Mutational analysis of a minibinder against a glutaredoxin

The binder covers a patch on a glutaredoxin from Erythrobacteraceae where a helix and nearby loops present hydrophobic side chains bordered by lysines. All structures and judgments of binding here come from computation, and none from experiment.

Target sequence: MSKPVRTYRMVDLDESLARIEFAITVYTVPHCGKCDRVVSHLAETDLGLSFHLFRCLMDKRDAGQMFKKLGSLDLPIVSLHANGKLVHISPYGEGHKLFQALELIQKERVADFT

Starting binder, 76 residues: NEIESMDLSPEEKDKLYDLEYDSLDEKIEANLKGVYEKYKDYKDPKERDFKIRQETELLRYARKDFRERRAARKAV

Backbone model:
Amino acid sequence: MSKPVRTYRMVDLDESLARIEFAITVYTVPHCGKCDRVVSHLAETDLGLSFHLFRCLMDKRDAGQMFKKLGSLDLPIVSLHANGKLVHISPYGEGHKLFQALELIQKERVADFT
Amino acid sequence: NEIESMDLSPEEKDKLYDLEYDSLDEKIEANLKGVYEKYKDYKDPKERDFKIRQETELLRYARKDFRERRAARKAV
Repeated sequence: MSKPVRTYRMVDLDESLARIEFAITVYTVPHCGKCDRVVSHLAETDLGLSFHLFRCLMDKRDAGQMFKKLGSLDLPIVSLHANGKLVHISPYGEGHKLFQALELIQKERVADFT
Repeated sequence: NEIESMDLSPEEKDKLYDLEYDSLDEKIEANLKGVYEKYKDYKDPKERDFKIRQETELLRYARKDFRERRAARKAV
């Protein structure tokens, strides 16, 4: 079952993230097949957490802002926010890092059952 | 903007902006070099050039944006 994906420009994204417990954002550009596949994959993946999936549609004018923030433009880039705070951000080509961050959150929630 | 919000003179802020742009320019060039190194031994020169162009496109836009913003600050 595929999760809904909302698309935002970078300037509108922070407001939408502020009220969400867990959010994954995929930073993309138009005409990027790799970006599309990553968004679809995450939308179809059950990660054991209730998260909202966002797509940030970036154009070349946003590249400076994104590079300043991350130091890389190896798209797609993925971020994880918890309660509006940035927990993780990396190129999806290093996808093990995103999943490691998600596993840590899941371990913390399981530990709270003791 | 973090620098713009500081309680500093315009001259002091200009020095901080120059340091920031120098750092961004160095990082951009390092990333560009990394793309060229990644593909330097690629056998098909047409495919190599295509991949380099694709992977450097956004970096080149970011570099242009930073250089234009830097120049615009000096003109005012």

From the binder's first helix, Lys27, Ile28 and Asn31 gather around target Phe67, while Leu24 rests against target Lys68 and Glu20 forms a salt bridge with it. From its second helix, Leu58 lies among target Val29, Lys60, Ala63, Leu73 and Leu75, and Leu59 touches target Phe67 and Leu73. Binder Tyr61, Ala62 and Phe66 follow the target helix from Lys60 to Phe67. Each mutant is made from and compared with the baseline, the best design so far, which is initially the starting binder.

Mutant 1. The Glu20Gln, Lys27Arg variant is predicted to be a far worse binder than the baseline. Glutamine lacks the charge that pairs with target Lys68, and arginine brings a broader charged group beside target Phe67. The mutant cannot be placed reliably on the target, so explanations here, as in any such case, are inferences from the baseline contacts.

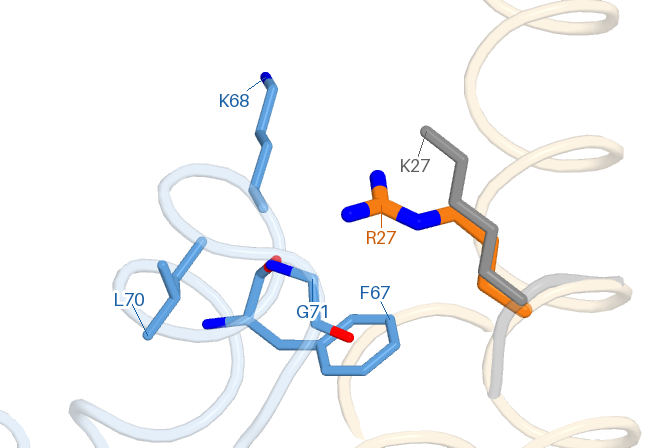
Lys27Arg overlaid on the baseline pose, with the old side chain gray, the new one orange, and target Phe67, Lys68, Leu70 and Gly71 blue. Dashes in these pictures mark polar contacts in a single prediction; the text follows the consensus of the predictions, so the two can differ.

Mutant 2. The prediction is that Glu20Trp with Ile28Pro greatly weakens binding. No dependable complex emerges. Tryptophan cannot form the salt bridge to target Lys68, and proline, lacking a backbone amide hydrogen, may disrupt the first helix where it meets target Phe67.

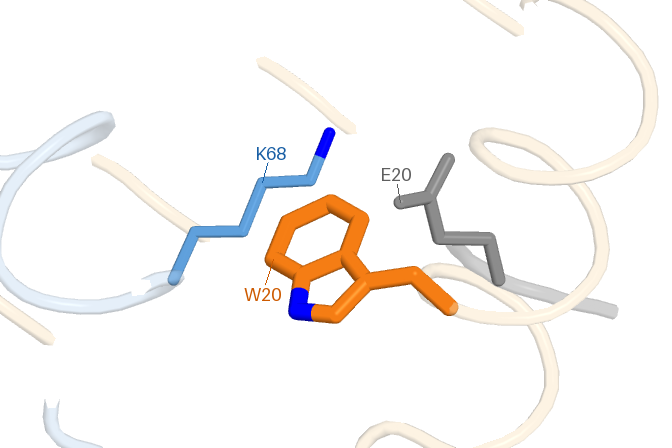
Glu20Trp overlaid on the baseline pose beside target Lys68.

Mutant 3. Leu58Trp with Phe66Tyr is expected to lower affinity sharply. The binder's position becomes uncertain. Tryptophan may be too large for the leucine's place among target Val29, Ala63 and Leu73, while tyrosine adds a hydroxyl to a ring that lay against target Gly64 and Phe67.

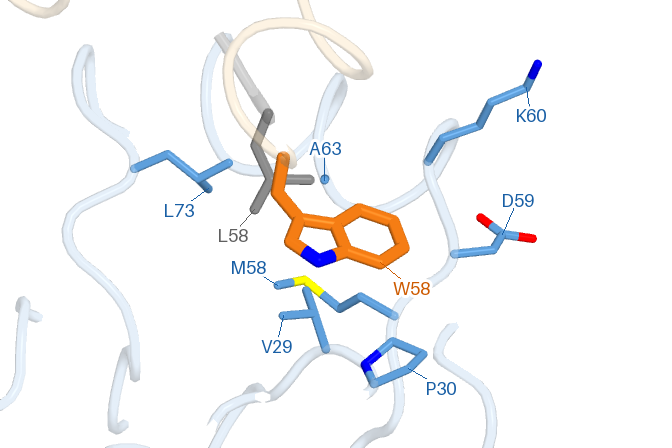
Leu58Trp among target residues including Val29, Lys60, Ala63 and Leu73.

Mutant 4. Against the baseline, Leu58Phe with Tyr61Arg loses heavily on predicted binding. A rigid ring may fit poorly between target Ala63 and Leu73, and arginine replaces a hydrogen bond partner of target Lys60 with a like charge. The model is too uncertain to show either effect.

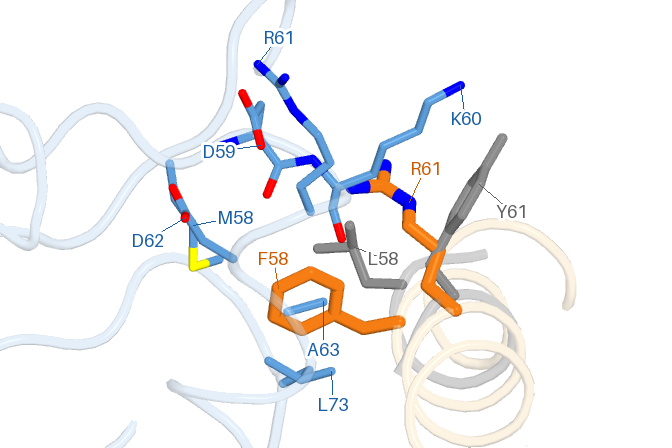
Leu58Phe and Tyr61Arg on the baseline pose, near target Lys60, Arg61, Ala63 and Leu73.

Mutant 5. Grafting Ile28Leu and Leu59Ile onto the baseline greatly loosens its modelled grip. Both original residues touch target Phe67, and both mutations preserve size and hydrophobicity, yet no convincing arrangement remains. Side-chain branching may therefore matter at one or both positions.

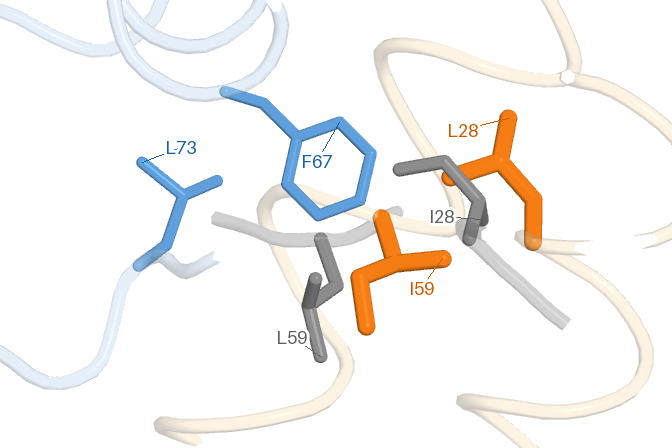
Leu59Ile and Ile28Leu on the baseline pose, with target Phe67 and Leu73.

Mutant 6. The Lys27Leu, Phe66Thr variant looks, by computation, like a much poorer binder. Both positions contact target Phe67 in the baseline. The new contacts are unresolved, but a small threonine probably cannot cover target Gly64 and Phe67 as an aromatic ring does.

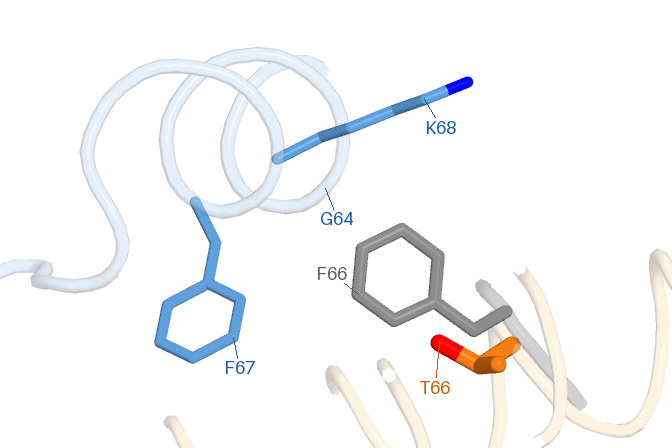
Phe66Thr on the baseline pose, facing target Gly64, Phe67 and Lys68.

Mutant 7. The expectation is that Ile28Arg with Leu58Ile severely weakens binding. The mutant finds no clear seat. Arginine puts a charge where isoleucine met target Phe67, and moving the branch at binder position 58 may spoil the fit against target Leu73 and Leu75.

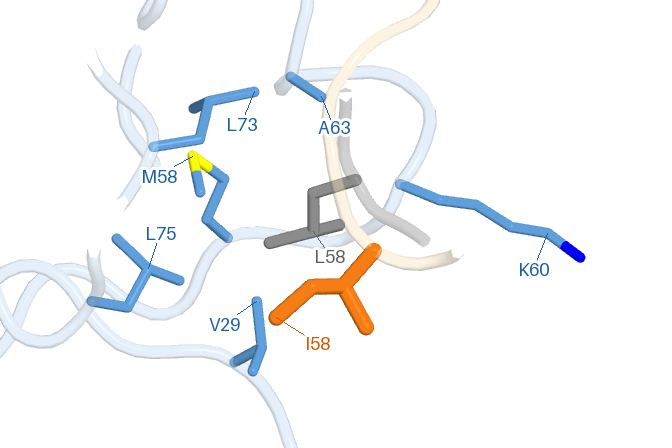
Leu58Ile on the baseline pose, near target Val29, Ala63, Leu73 and Leu75.

Mutant 8. Ile28Phe with Tyr61Leu is expected to reduce affinity greatly. The larger ring may crowd target Phe67, and leucine cannot reproduce the tyrosine's hydrogen bond to target Lys60. No trustworthy structure is available to check either idea.

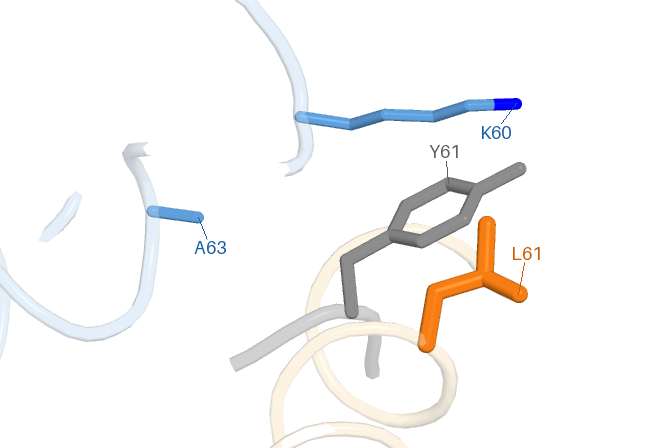
Tyr61Leu on the baseline pose, beside target Lys60 and Ala63.

Mutant 9. Compared with the baseline, Glu20Asp with Leu59Lys falls far behind in predicted binding. Its placement is unreliable. Aspartate may be too short to reach target Lys68, and burying lysine against target Phe67 and Leu73 would mean stripping water from a charge.

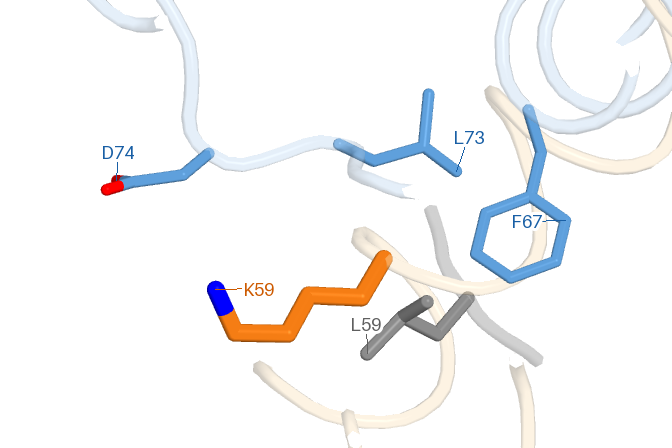
Leu59Lys on the baseline pose, with target Phe67, Leu73 and Asp74.

Mutant 10. Introducing Tyr61Met and Ala62Asp is predicted to loosen the binder's hold drastically. No well-defined complex results. Methionine gives up the hydroxyl available to target Lys60, while aspartate would press a carboxylate against the nonpolar methyl group of target Ala63.

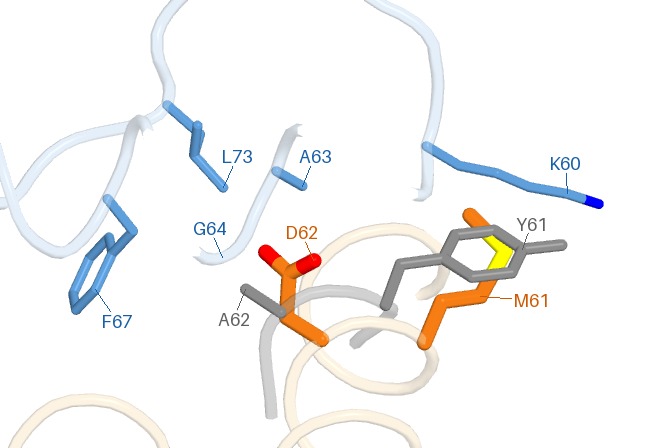
Tyr61Met and Ala62Asp on the baseline pose, near target Lys60, Ala63 and Gly64.

Mutant 11. The Glu20Asp, Ala62Ile variant is modelled as a far weaker binder. Binder Asp20 loses the salt bridge to target Lys68 and finds no lasting partner. Binder Ile62 keeps contact with target Ala63 and adds Gly64 and Leu73, and binder Asn31 reaches target Ser72. However, binder Leu58 loses target Lys60 and Leu75, suggesting that added bulk displaces a neighbor one helical turn away.

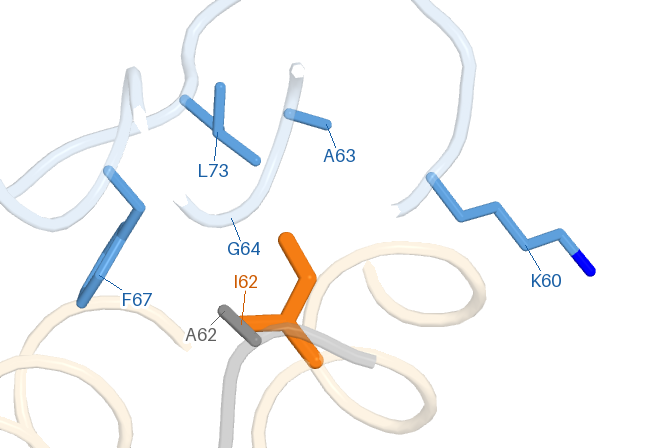
Ala62Ile among target Lys60, Ala63, Gly64, Phe67 and Leu73.

Mutant 12. The calculation suggests that Leu59Phe with Phe66Asp greatly weakens binding. Both positions border target Phe67 in the baseline, and the mutant has no reliable bound geometry. Trading the ring at binder position 66 for a charge is a plausible cause, although the new phenylalanine may contribute.

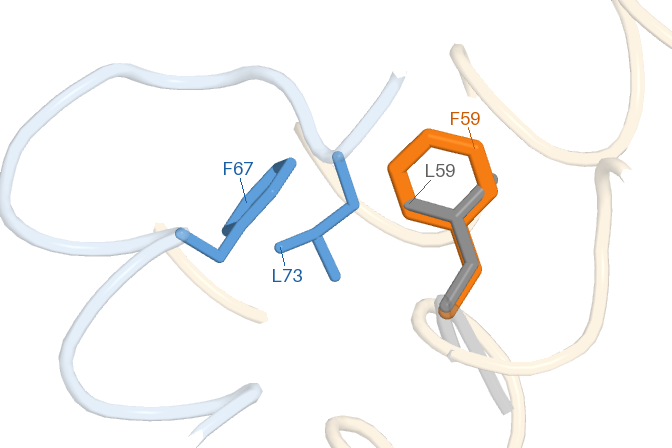
Leu59Phe on the baseline pose, beside target Phe67 and Leu73.

Mutant 13. Glu20Tyr with Leu24Met is expected to cut affinity steeply. Both alter partners of target Lys68, one removing the complementary charge and the other making a hydrophobic contact more flexible. Where the new side chains settle is unclear.

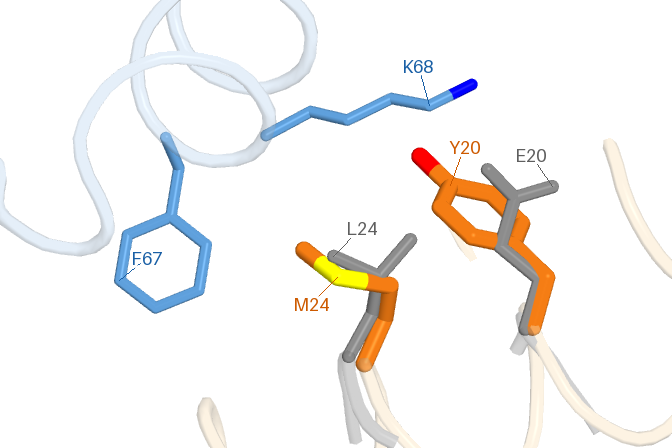
Glu20Tyr and Leu24Met on the baseline pose, with target Phe67 and Lys68.

Mutant 14. Against the baseline, Asn31Asp with Tyr61Val is predicted to lose by a wide margin. The binding mode is uncertain, but aspartate would place a charge beside target Phe67, and valine has neither the reach nor the hydroxyl with which tyrosine engages target Lys60.

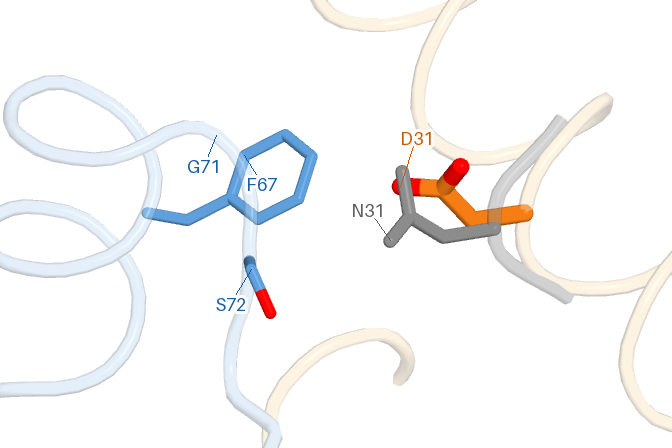
Asn31Asp on the baseline pose, near target Phe67, Gly71 and Ser72.

Mutant 15. Adding Ala62Val and Asp65Ala loosens the predicted grip. Binder Val62 touches target Gly64 as well as Ala63, while binder position 65 loses its glancing contact with target Gly64. Binder Leu58 again parts from target Lys60, as it did alongside Ile62. Binder Arg69 also comes close to target Arg61, a repulsion that removing the nearby aspartate may aggravate.

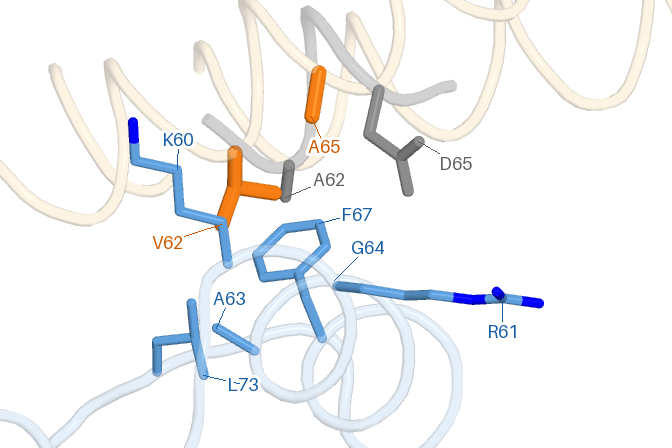
Ala62Val and Asp65Ala near target Lys60, Arg61, Ala63 and Gly64.

Mutant 16. The Lys27Leu, Phe66Tyr variant is predicted to bind far less well than the baseline. Although it keeps a ring at binder position 66, it yields no credible complex. The hydroxyl may be unwelcome near target Gly64 and Phe67, or the fault may lie with Lys27Leu, which mutant 6 shares.

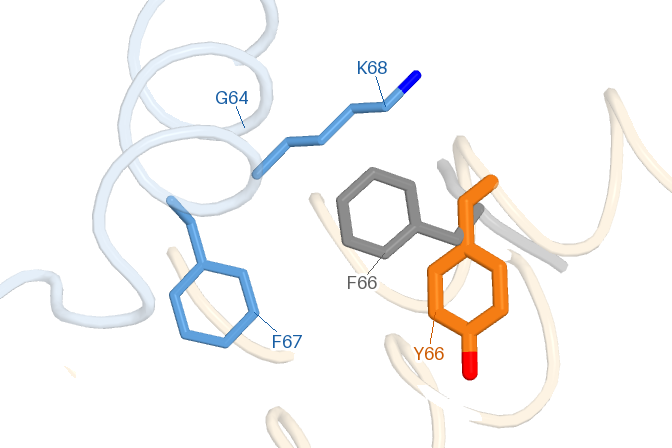
Phe66Tyr with target Gly64, Phe67 and Lys68.

Mutant 17. The prediction is that Lys27Pro with Asn31Glu weakens binding severely. Proline may distort the helix facing target Phe67, and glutamate brings a longer, charged side chain to the same ring. The resulting contacts cannot be assigned with confidence.

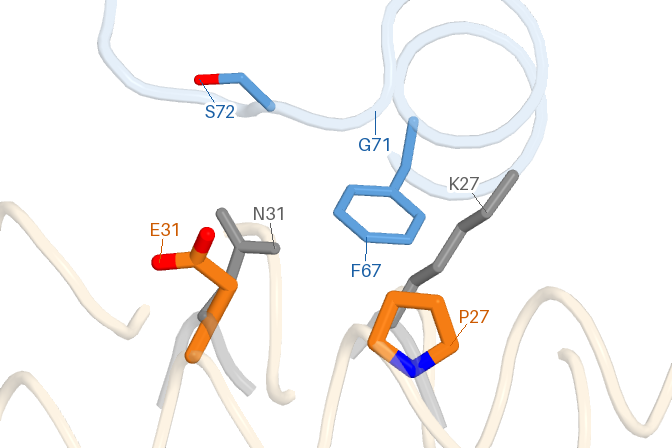
Asn31Glu and Lys27Pro on the baseline pose, near target Phe67, Gly71 and Ser72.

Mutant 18. Leu59Tyr with Arg69Glu is expected to raise affinity, and both mutations enter the baseline. Binder Tyr59 retains contact with target Phe67 and Leu73, adds Ser72, and hydrogen bonds to the target backbone at Leu73 and Asp74 and to the Asp74 side chain. Binder Arg69 had no consistent partner, whereas Glu69 forms a salt bridge with target Lys68. Binder Glu20 loses its own bridge to that lysine, so the pairing effectively changes helices. Binder Leu24 gains contact with target Phe67 as binder Asn31 loses it, and binder Leu58 leaves target Lys60. The new polar contacts plausibly outweigh the losses, but neither mutation can be credited alone.

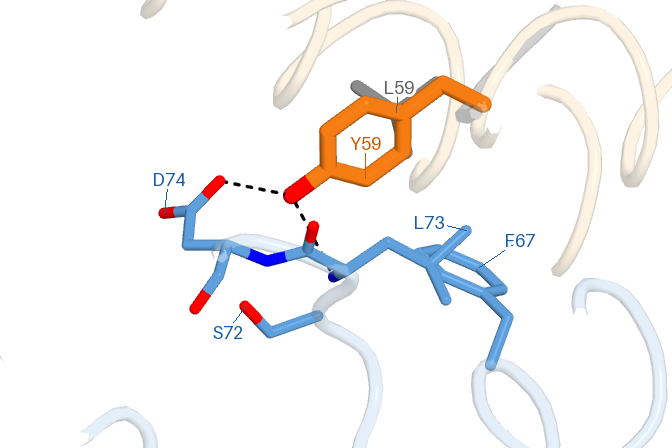
Leu59Tyr with target Phe67, Ser72, Leu73 and Asp74.

Mutant 19. Against this baseline, Lys51Gln with Tyr59Leu wins on predicted binding, and both mutations are kept. Binder Lys51 made no stable contact, but Gln51 hydrogen bonds to the backbone of target Leu75. The restored leucine gives up the tyrosine's hydrogen bonds and its contact with target Ser72, while still lying against target Phe67 and Leu73. Binder Asn31 returns to target Phe67, and binder Lys38 now meets target Asp74 in a salt bridge. The target loop thus acquires other polar partners, which may make the tyrosine dispensable.

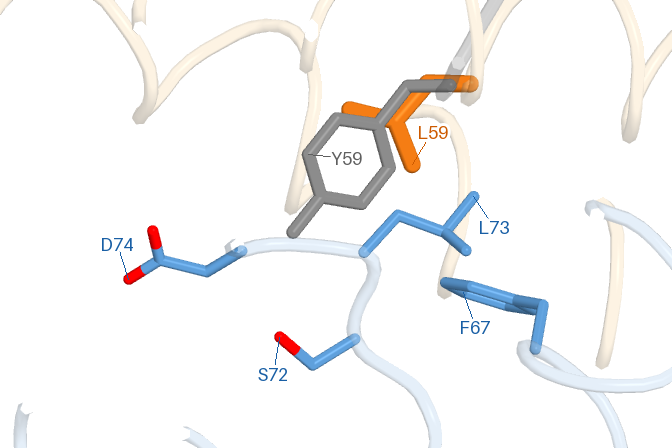
Tyr59Leu with target Phe67, Ser72, Leu73 and Asp74.

The best design overall is mutant 19: NEIESMDLSPEEKDKLYDLEYDSLDEKIEANLKGVYEKYKDYKDPKERDFQIRQETELLRYARKDFREERAARKAV

It differs from the start only by Lys51Gln and Arg69Glu, yet is predicted to bind far better, with a confidently modelled interface. In that model, binder Tyr39 hydrogen bonds to target Asp74, binder Asn31 hydrogen bonds to the backbone of target Gly71, and binder Glu47 pairs with target Arg37. Binder Phe50 covers target Val29, His31 and Cys32.

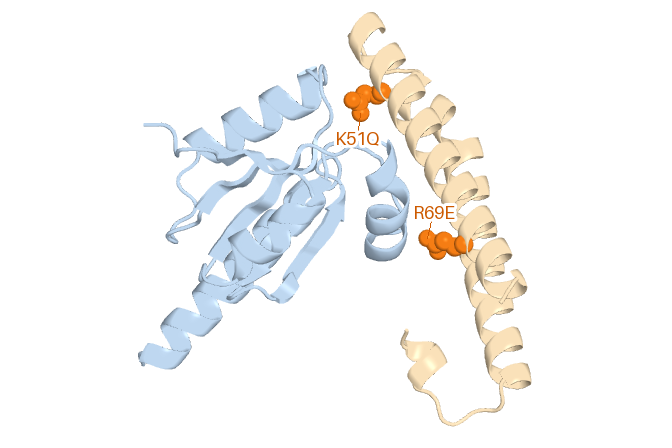
The final complex, with the target pale blue, the binder pale orange, and the side chains from Lys51Gln and Arg69Glu as orange spheres.

For this target, the predictions favor a closely fitted hydrophobic center. Binder Leu24, Ile28, Leu59 and Phe66 surround target Phe67, joined by the long side chain of Lys27 and the neutral amide of Asn31. Leucine at binder position 58 suits target Ala63, Leu73 and Leu75, tyrosine at 61 lies along target Lys60, and a small alanine at 62 appears to let the helices approach closely. Binder position 59 can also accommodate tyrosine, at least alongside Glu69.

Around that center, the predictions favor complementary polar groups: an acid at binder position 69 for target Lys68, an amide at 51 for the backbone of target Leu75, and lysine and tyrosine at 38 and 39 for target Asp74. They disfavor designs with proline in the first helix, new charges against the hydrophobic patch, extra bulk at binder positions 58 or 62, or loss of the rings at 61 and 66. Because the mutations come in pairs, these cautions are inferences, but together they favor preserving the center and adding polar partners at its edge.